# Nanobody design against an IrrE N-terminal-like protein

The target is an IrrE N-terminal-like domain-containing protein from Secundilactobacillus.

Target sequence: MNDYLEAMLNFAFDHNISCQLTNVLSIHTPSGAYPQERRLVINTSWYKPNQLPFIAAHEISHILHEDDGILYFHTDSTRSIEGSADRAAVALLVDEYHKRNDEIPNYVNFMRDFEIPASLEDVVKKELRNQYM

Starting nanobody, numbered sequentially along the chain: QVKLEESGGGLVQAGRSLRLSCAASEHLFSSNIMGWFRQAPGKERESVAVIIVIFDHTSYADSVKGRFTISRDNAKKTLYLQMNSLKPEDTAVYYCAAEIGFRPNDLSWGQGTQVTVSS

Computed backbone of the complex, before any changes:
Amino acid sequence: MNDYLEAMLNFAFDHNISCQLTNVLSIHTPSGAYPQERRLVINTSWYKPNQLPFIAAHEISHILHEDDGILYFHTDSTRSIEGSADRAAVALLVDEYHKRNDEIPNYVNFMRDFEIPASLEDVVKKELRNQYM
Amino acid sequence: QVKLEESGGGLVQAGRSLRLSCAASEHLFSSNIMGWFRQAPGKERESVAVIIVIFDHTSYADSVKGRFTISRDNAKKTLYLQMNSLKPEDTAVYYCAAEIGFRPNDLSWGQGTQVTVSS
Repeated sequence: MNDYLEAMLNFAFDHNISCQLTNVLSIHTPSGAYPQERRLVINTSWYKPNQLPFIAAHEISHILHEDDGILYFHTDSTRSIEGSADRAAVALLVDEYHKRNDEIPNYVNFMRDFEIPASLEDVVKKELRNQYM
Repeated sequence: QVKLEESGGGLVQAGRSLRLSCAASEHLFSSNIMGWFRQAPGKERESVAVIIVIFDHTSYADSVKGRFTISRDNAKKTLYLQMNSLKPEDTAVYYCAAEIGFRPNDLSWGQGTQVTVSS
């Protein structure tokens, strides 16, 4: 799991995105992105630590999409820009997984291991099919 | 010399107010994350109030919400903690800290200032 967070941070660095990791925030303070400055802050005290790679991918996606304003991670957002960021985050995470694993994972285990919101089940299935096939 | 210097501590009566100041070098004041922490006798150091500068976001411990306010003065390179409605439970050594660089948990700490709240 830490390897996947590191991979997301390296991806951010390769795309000129500045990442700050901090453990001094409350366990429920969401991570956030500021696309105008290409900066993100990851709360490593987050109460779902296995979700951090997905959270990082999500915040990176906001920056790559050049979304407006300051954007915080939301567990169950239905806004269109959050849905686009969620889909891109799943794609980034599946791509990294594929580099390390030749066999397609069981999507239920994949979602459990990265604590991906249940609302993204169809996105995960589609992305796993697309990248492995 | 790269330092954080707290001031404004002292003995105050419960219900009263106190303002802590933290003078910071230019380098440390450029940190994206700065905050106030405290350590009461026999307890671990805890976060009290933290600001994420680029987000203009403040995070407070539940025990101080509505009573304490963190702020910054860019011209004076000073971080403040306004502490209102003080309680004996707020008694602690208060530390200013700044998180520099790219490594997680790379905090620079001040020397601390004692706050004692009498009943």

All structures here are computed models, and the binding outcomes are predictions drawn from them, not measurements.

## CDR3 at the target strand

Round 1 introduces E99Q, which is predicted to be highly favorable. The binder's Glu99 hydrogen-bonds to target Gln20 and Thr22. Gln99 still engages both and adds a hydrogen bond to the target's Leu21 backbone, while binder Gly101 and Phe102 form backbone bonds to the same strand. An amide can donate hydrogen bonds where a carboxylate only accepts them, which probably helps seat the loop. This variant becomes the baseline.

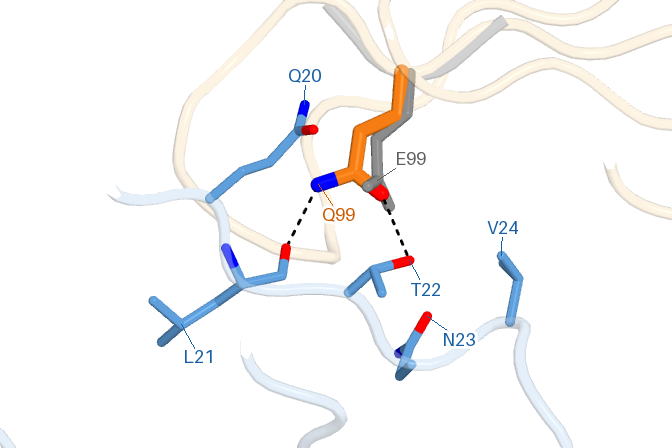
E99Q beside target Gln20 to Val24, with the old side chain gray, the new one orange and target residues blue. Each close-up shows one of several predicted models, with close polar atoms joined by dashes; the text goes by what most predictions agree on, which may be fewer bonds.

## CDR2 and the hydrophobic patch

In round 2, the binder bearing I52V is predicted to hold the target about as well as the baseline. Valine rests against target Leu25 just as isoleucine does, so the extra carbon seems dispensable. The baseline is unchanged.

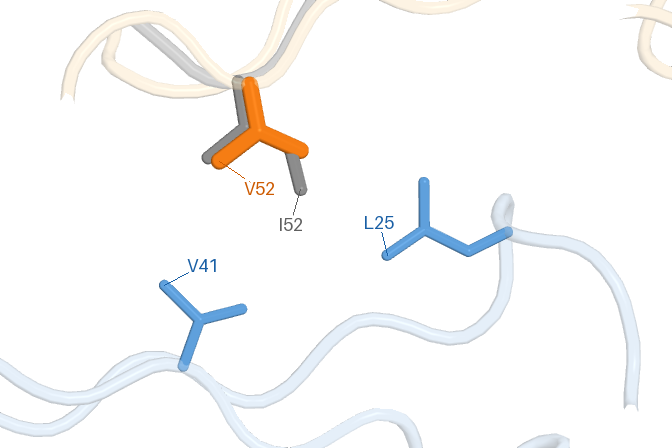
I52V with target Leu25 and Val41.

The F55V mutation of round 3 sharply decreases predicted affinity. The binder's Phe55 fills a largely nonpolar patch formed by target Gly32, Ala33, Val41, Ile70 and Tyr72. Valine makes no lasting contact, presumably because it is too short, and Phe55 stays.

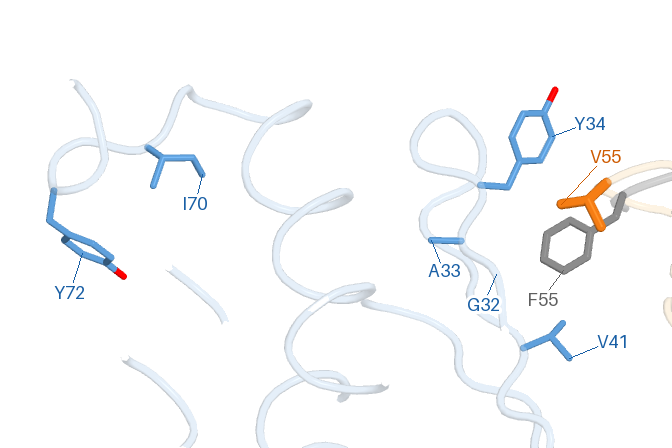
F55V with target Gly32, Ala33, Val41, Ile70 and Tyr72.

Should I54G be adopted in round 4, the target is expected to be held far more weakly. The binder's Ile54 lies against target Arg39, whereas glycine only grazes Tyr34, Arg39 and Ile70. Lost packing and a more flexible loop are plausible causes. The mutation is discarded.

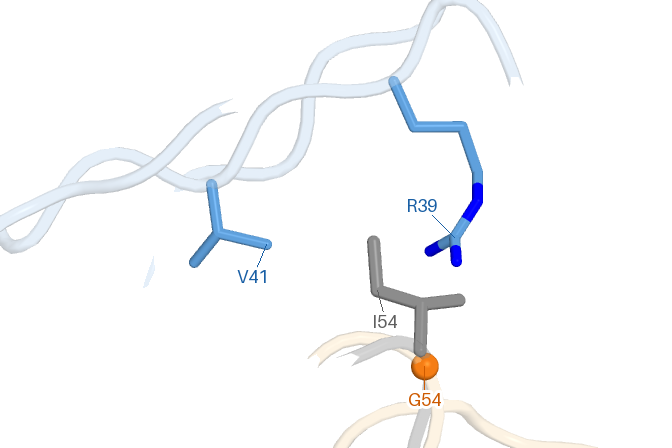
I54G with target Arg39 and Val41.

Round 5 combines I54L with the CDR3 mutation G101I, and the computed effect is strongly unfavorable. In the baseline, Ile54 meets target Arg39 and the Gly101 backbone bonds to target Gln20, but the variant cannot be placed reliably. Either altered branching at 54 or added bulk at 101 could be responsible, and neither is kept.

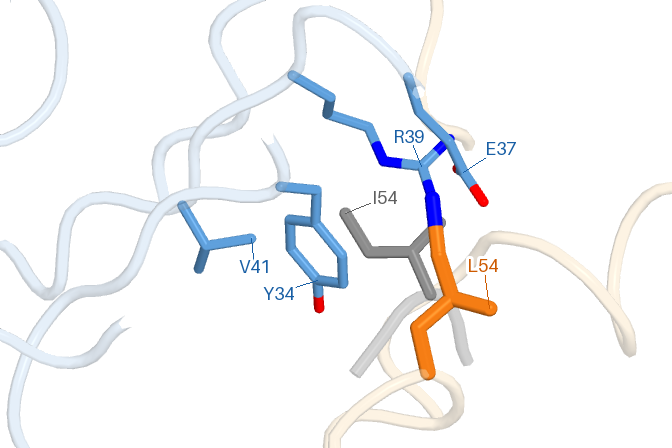
I54L with target Tyr34, Glu37, Arg39 and Val41.

## The CDR loops around target Gln20 and Leu25

In round 6, I33F is a large predicted loss for binding. Ile33, in the binder's CDR1, sits against target Gln20 and Thr22. With phenylalanine no dependable complex emerges, suggesting that the ring does not fit this space. Ile33 remains.

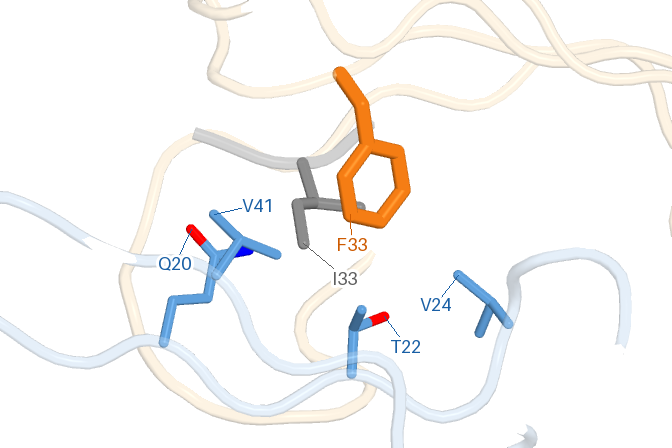
I33F with target Gln20, Thr22, Val24 and Val41.

Round 7 tests I52K, which the model finds highly unfavorable. The binder's contact with target Leu25 gives way to an uncertain binding arrangement. Burying a charge against a hydrocarbon side chain is likely to be costly, and the baseline stands.

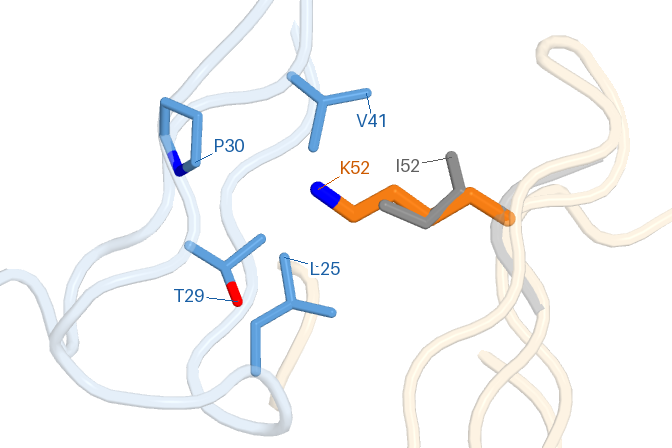
I52K laid onto the earlier design's pose, with target Leu25, Thr29, Pro30 and Val41.

The binder bearing I33V, in round 8, is predicted to bind far worse than the baseline. Valine keeps target Thr22 but no longer reaches Gln20, and binder Gln99 loses its bonds to Gln20 and Leu21. New contacts from binder Asn32 and Ile52 evidently do not compensate. With both larger and smaller residues rejected, position 33 appears to demand a close fit.

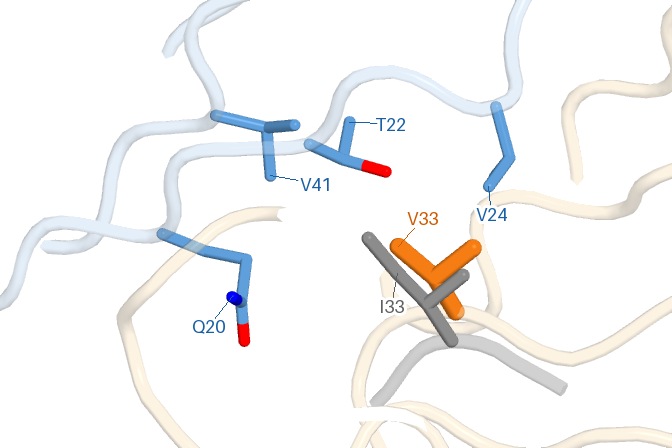
I33V with target Gln20, Thr22, Val24 and Val41.

In round 9, Q99S greatly lowers predicted affinity. The binder's Gln99 ties together target Gln20, Leu21 and Thr22, while the serine variant has no trustworthy placement. Serine can donate a hydrogen bond too, so the likely deficit is reach. Gln99 is retained.

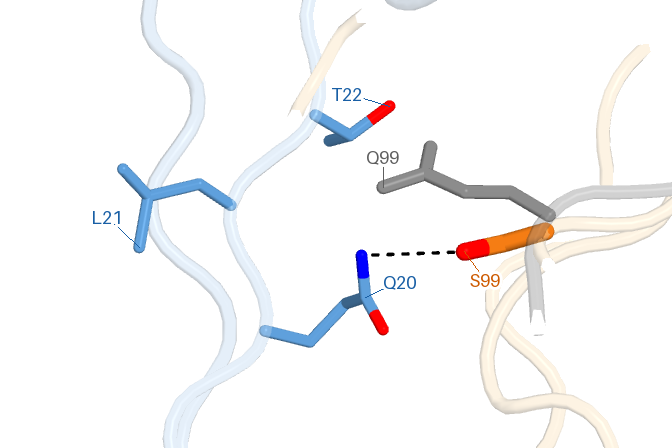
Q99S with target Gln20, Leu21 and Thr22.

With N32Y, in round 10, the target is expected to be held much more loosely. The binder's Asn32 hydrogen-bonds to target Gln20, and with tyrosine the model settles on no clear complex. A large ring probably cannot reproduce this short polar contact, and Asn32 stays.

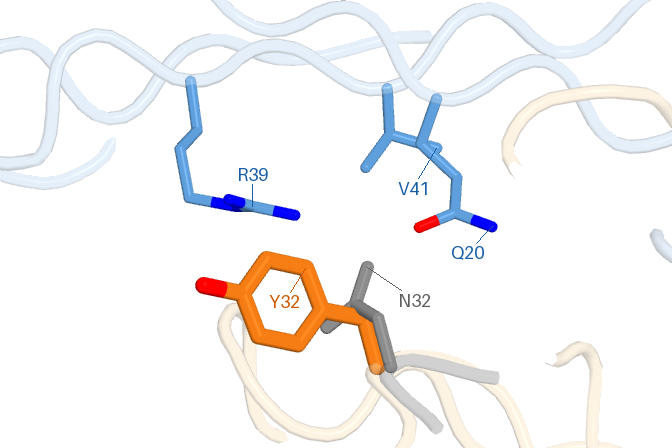
N32Y with target Gln20, Arg39 and Val41.

Round 11 introduces I52W, with a strongly unfavorable computed effect. The binder's isoleucine nestles against target Leu25, but tryptophan leaves its position in doubt. Together with the valine and lysine results, this suggests a site suited to compact aliphatic residues. The baseline is unchanged.

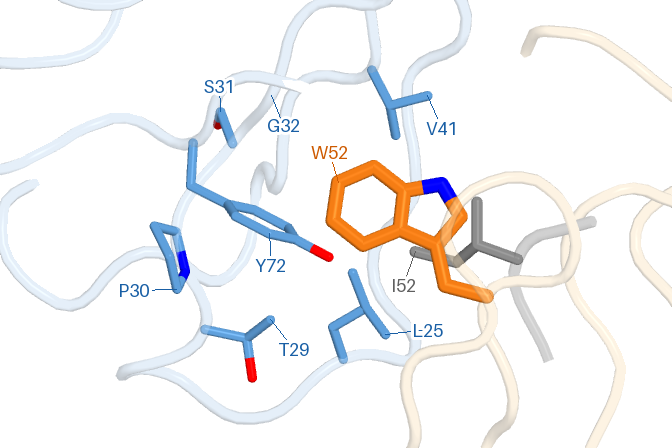
I52W with target Leu25, Pro30, Gly32, Val41 and Tyr72.

## CDR3 packing and the CDR2 tip

In round 12, P104G is predicted to be neutral for binding. The binder's Pro104 covers target Leu21, Thr22 and Asn23, which glycine merely brushes. Binder Phe102 shifts from target Cys19 and Leu21 toward Gln20, and Arg103 gains a salt bridge to target Glu6, perhaps offsetting the lost packing. Pro104 is kept.

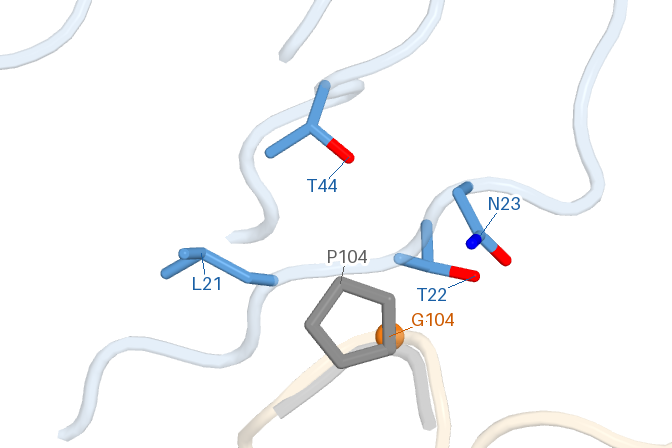
P104G with target Leu21, Thr22, Asn23 and Thr44.

Round 13 pairs I52V with F55L, and the prediction is favorable. The binder's Val52 touches target Val41 as well as Leu25. Leu55 preserves the contacts of phenylalanine and adds a hydrogen bond from its backbone to target Tyr72, so the patch seems to need reach more than an aromatic ring. The Phe102 shift and Arg103 salt bridge also reappear. Since I52V alone was neutral, the gain probably comes from leucine, at least in the company of Val52. Both mutations enter the baseline.

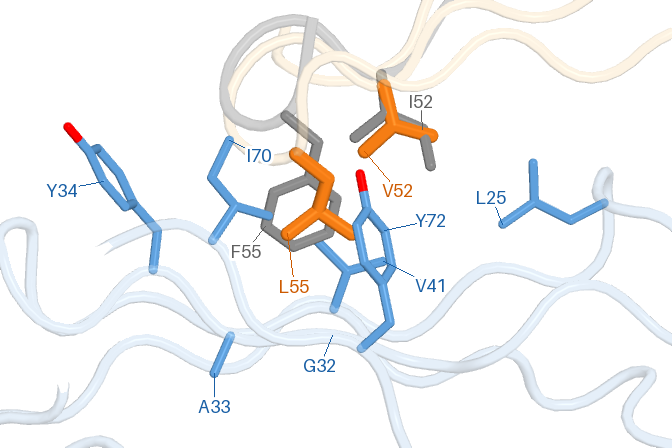
F55L and I52V with target Leu25, Gly32, Ala33, Val41, Ile70 and Tyr72.

The binder bearing F102Y, in round 14, is expected to bind about as well as the baseline. Either ring lies against target Gln20, and the backbone-to-backbone bond with target Leu21 persists. Binder Asn105 gains a bond to target Asn23, but the added hydroxyl brings no evident benefit. Phe102 remains.

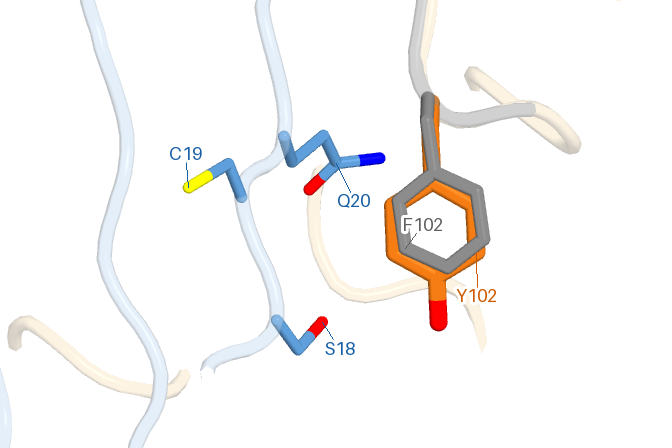
F102Y with target Ser18, Cys19 and Gln20.

In round 15, L55H and L107F together markedly reduce predicted affinity. The binder's Leu55 occupies the hydrophobic patch and Leu107 just skims target Val24, but the double mutant yields no reliable complex. Histidine may be too polar for the patch, or phenylalanine too bulky at 107; the effects cannot be separated. Both are dropped.

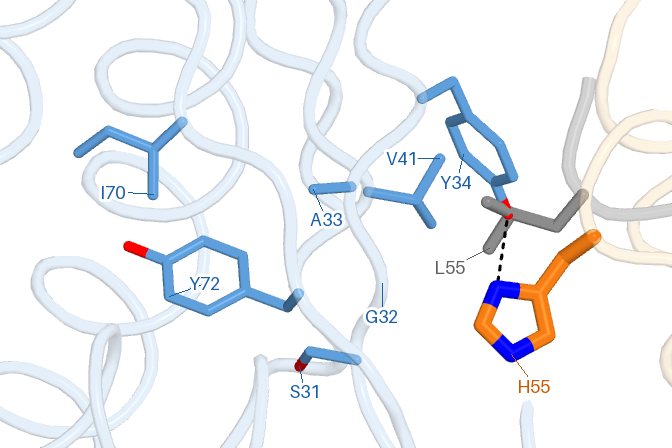
L55H with target Gly32, Ala33, Val41, Ile70 and Tyr72.

## The flanks of CDR1 and CDR2

Should N32V be adopted in round 16, the model expects a much weaker hold on the target. Valine touches target Gln20 but cannot hydrogen-bond through its side chain. Binder Ile33 also loses Gln20, and the Arg103 salt bridge disappears, despite new contacts from His57 and Ser59. As with tyrosine, the result points to a need for a small polar residue, and Asn32 stays.

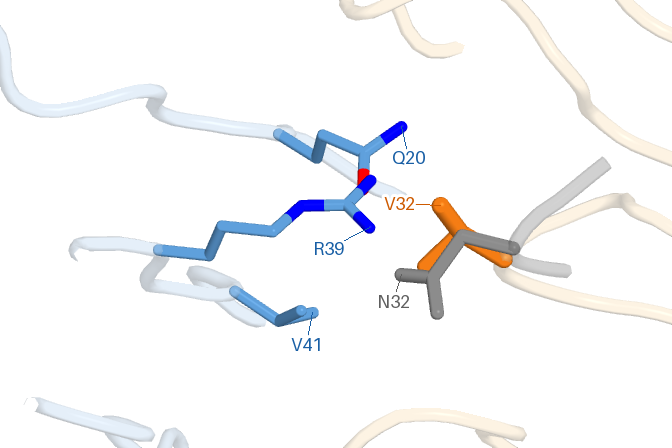
N32V with target Gln20, Arg39 and Val41.

Round 17 introduces H57L, whose computed effect is favorable. The binder's His57 contacts target Thr29, whereas leucine spans both Thr29 and Tyr72, taking over the tyrosine packing from Leu55. Nearby, binder Ser59 meets target Leu25 and hydrogen-bonds to Thr29 and the Ser26 backbone. A nonpolar side chain plausibly suits the tyrosine ring better, although some of these Ser59 contacts also arise in poorer variants. H57L is carried forward.

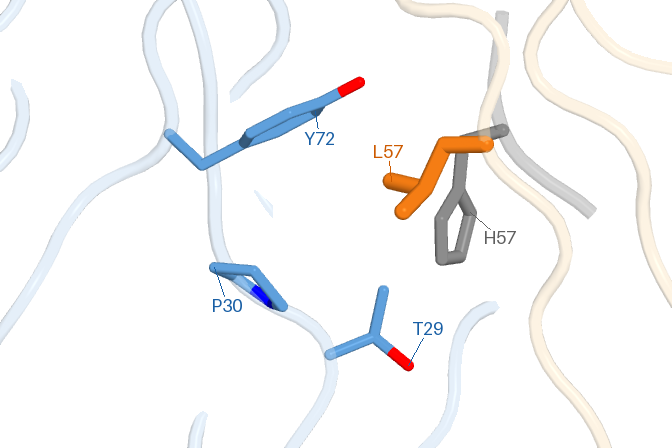
H57L with target Thr29, Pro30 and Tyr72.

## The interface as a whole

The best design carries E99Q, I52V, F55L and H57L. Its interface is modelled with confidence, and it is predicted to bind far better than the starting nanobody.

Final sequence: QVKLEESGGGLVQAGRSLRLSCAASEHLFSSNIMGWFRQAPGKERESVAVIVVILDLTSYADSVKGRFTISRDNAKKTLYLQMNSLKPEDTAVYYCAAQIGFRPNDLSWGQGTQVTVSS

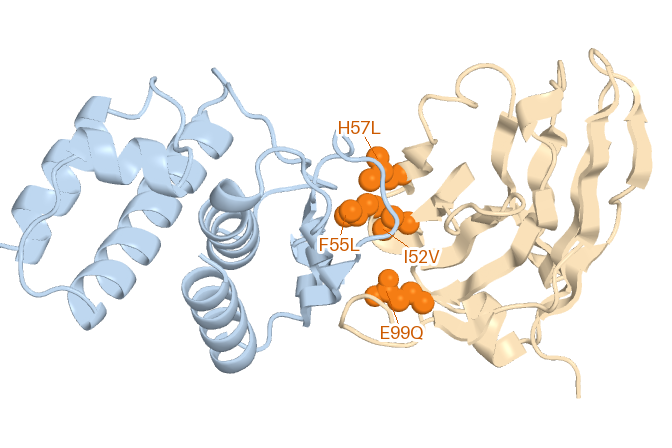
The final complex, with the target pale blue, the binder pale orange and side chains that differ from the start as orange spheres.

Along the target's Gln20 to Thr22 strand, the predictions favor hydrogen bonding and a precise fit: glutamine at binder position 99, asparagine at 32 and isoleucine at 33, supported by backbone bonds from Gly101 and Phe102. Position 102 also accepts tyrosine, and 104 accepts glycine.

On the neighboring surface they favor aliphatic side chains in CDR2: valine or isoleucine at 52 against target Leu25, isoleucine at 54 against Arg39, leucine at 55 in the patch around Val41 and Ile70, and leucine at 57 against Thr29 and Tyr72. The binder's Phe37, Ser47 and Val50 meet target Val24 but remain untested.

The predictions weigh against charge or great bulk at 52, aromatic rings at 32 and 33, loss of the polar group at 32, and shortening the side chains at 33, 54 or 99, or that at 55 as far as valine.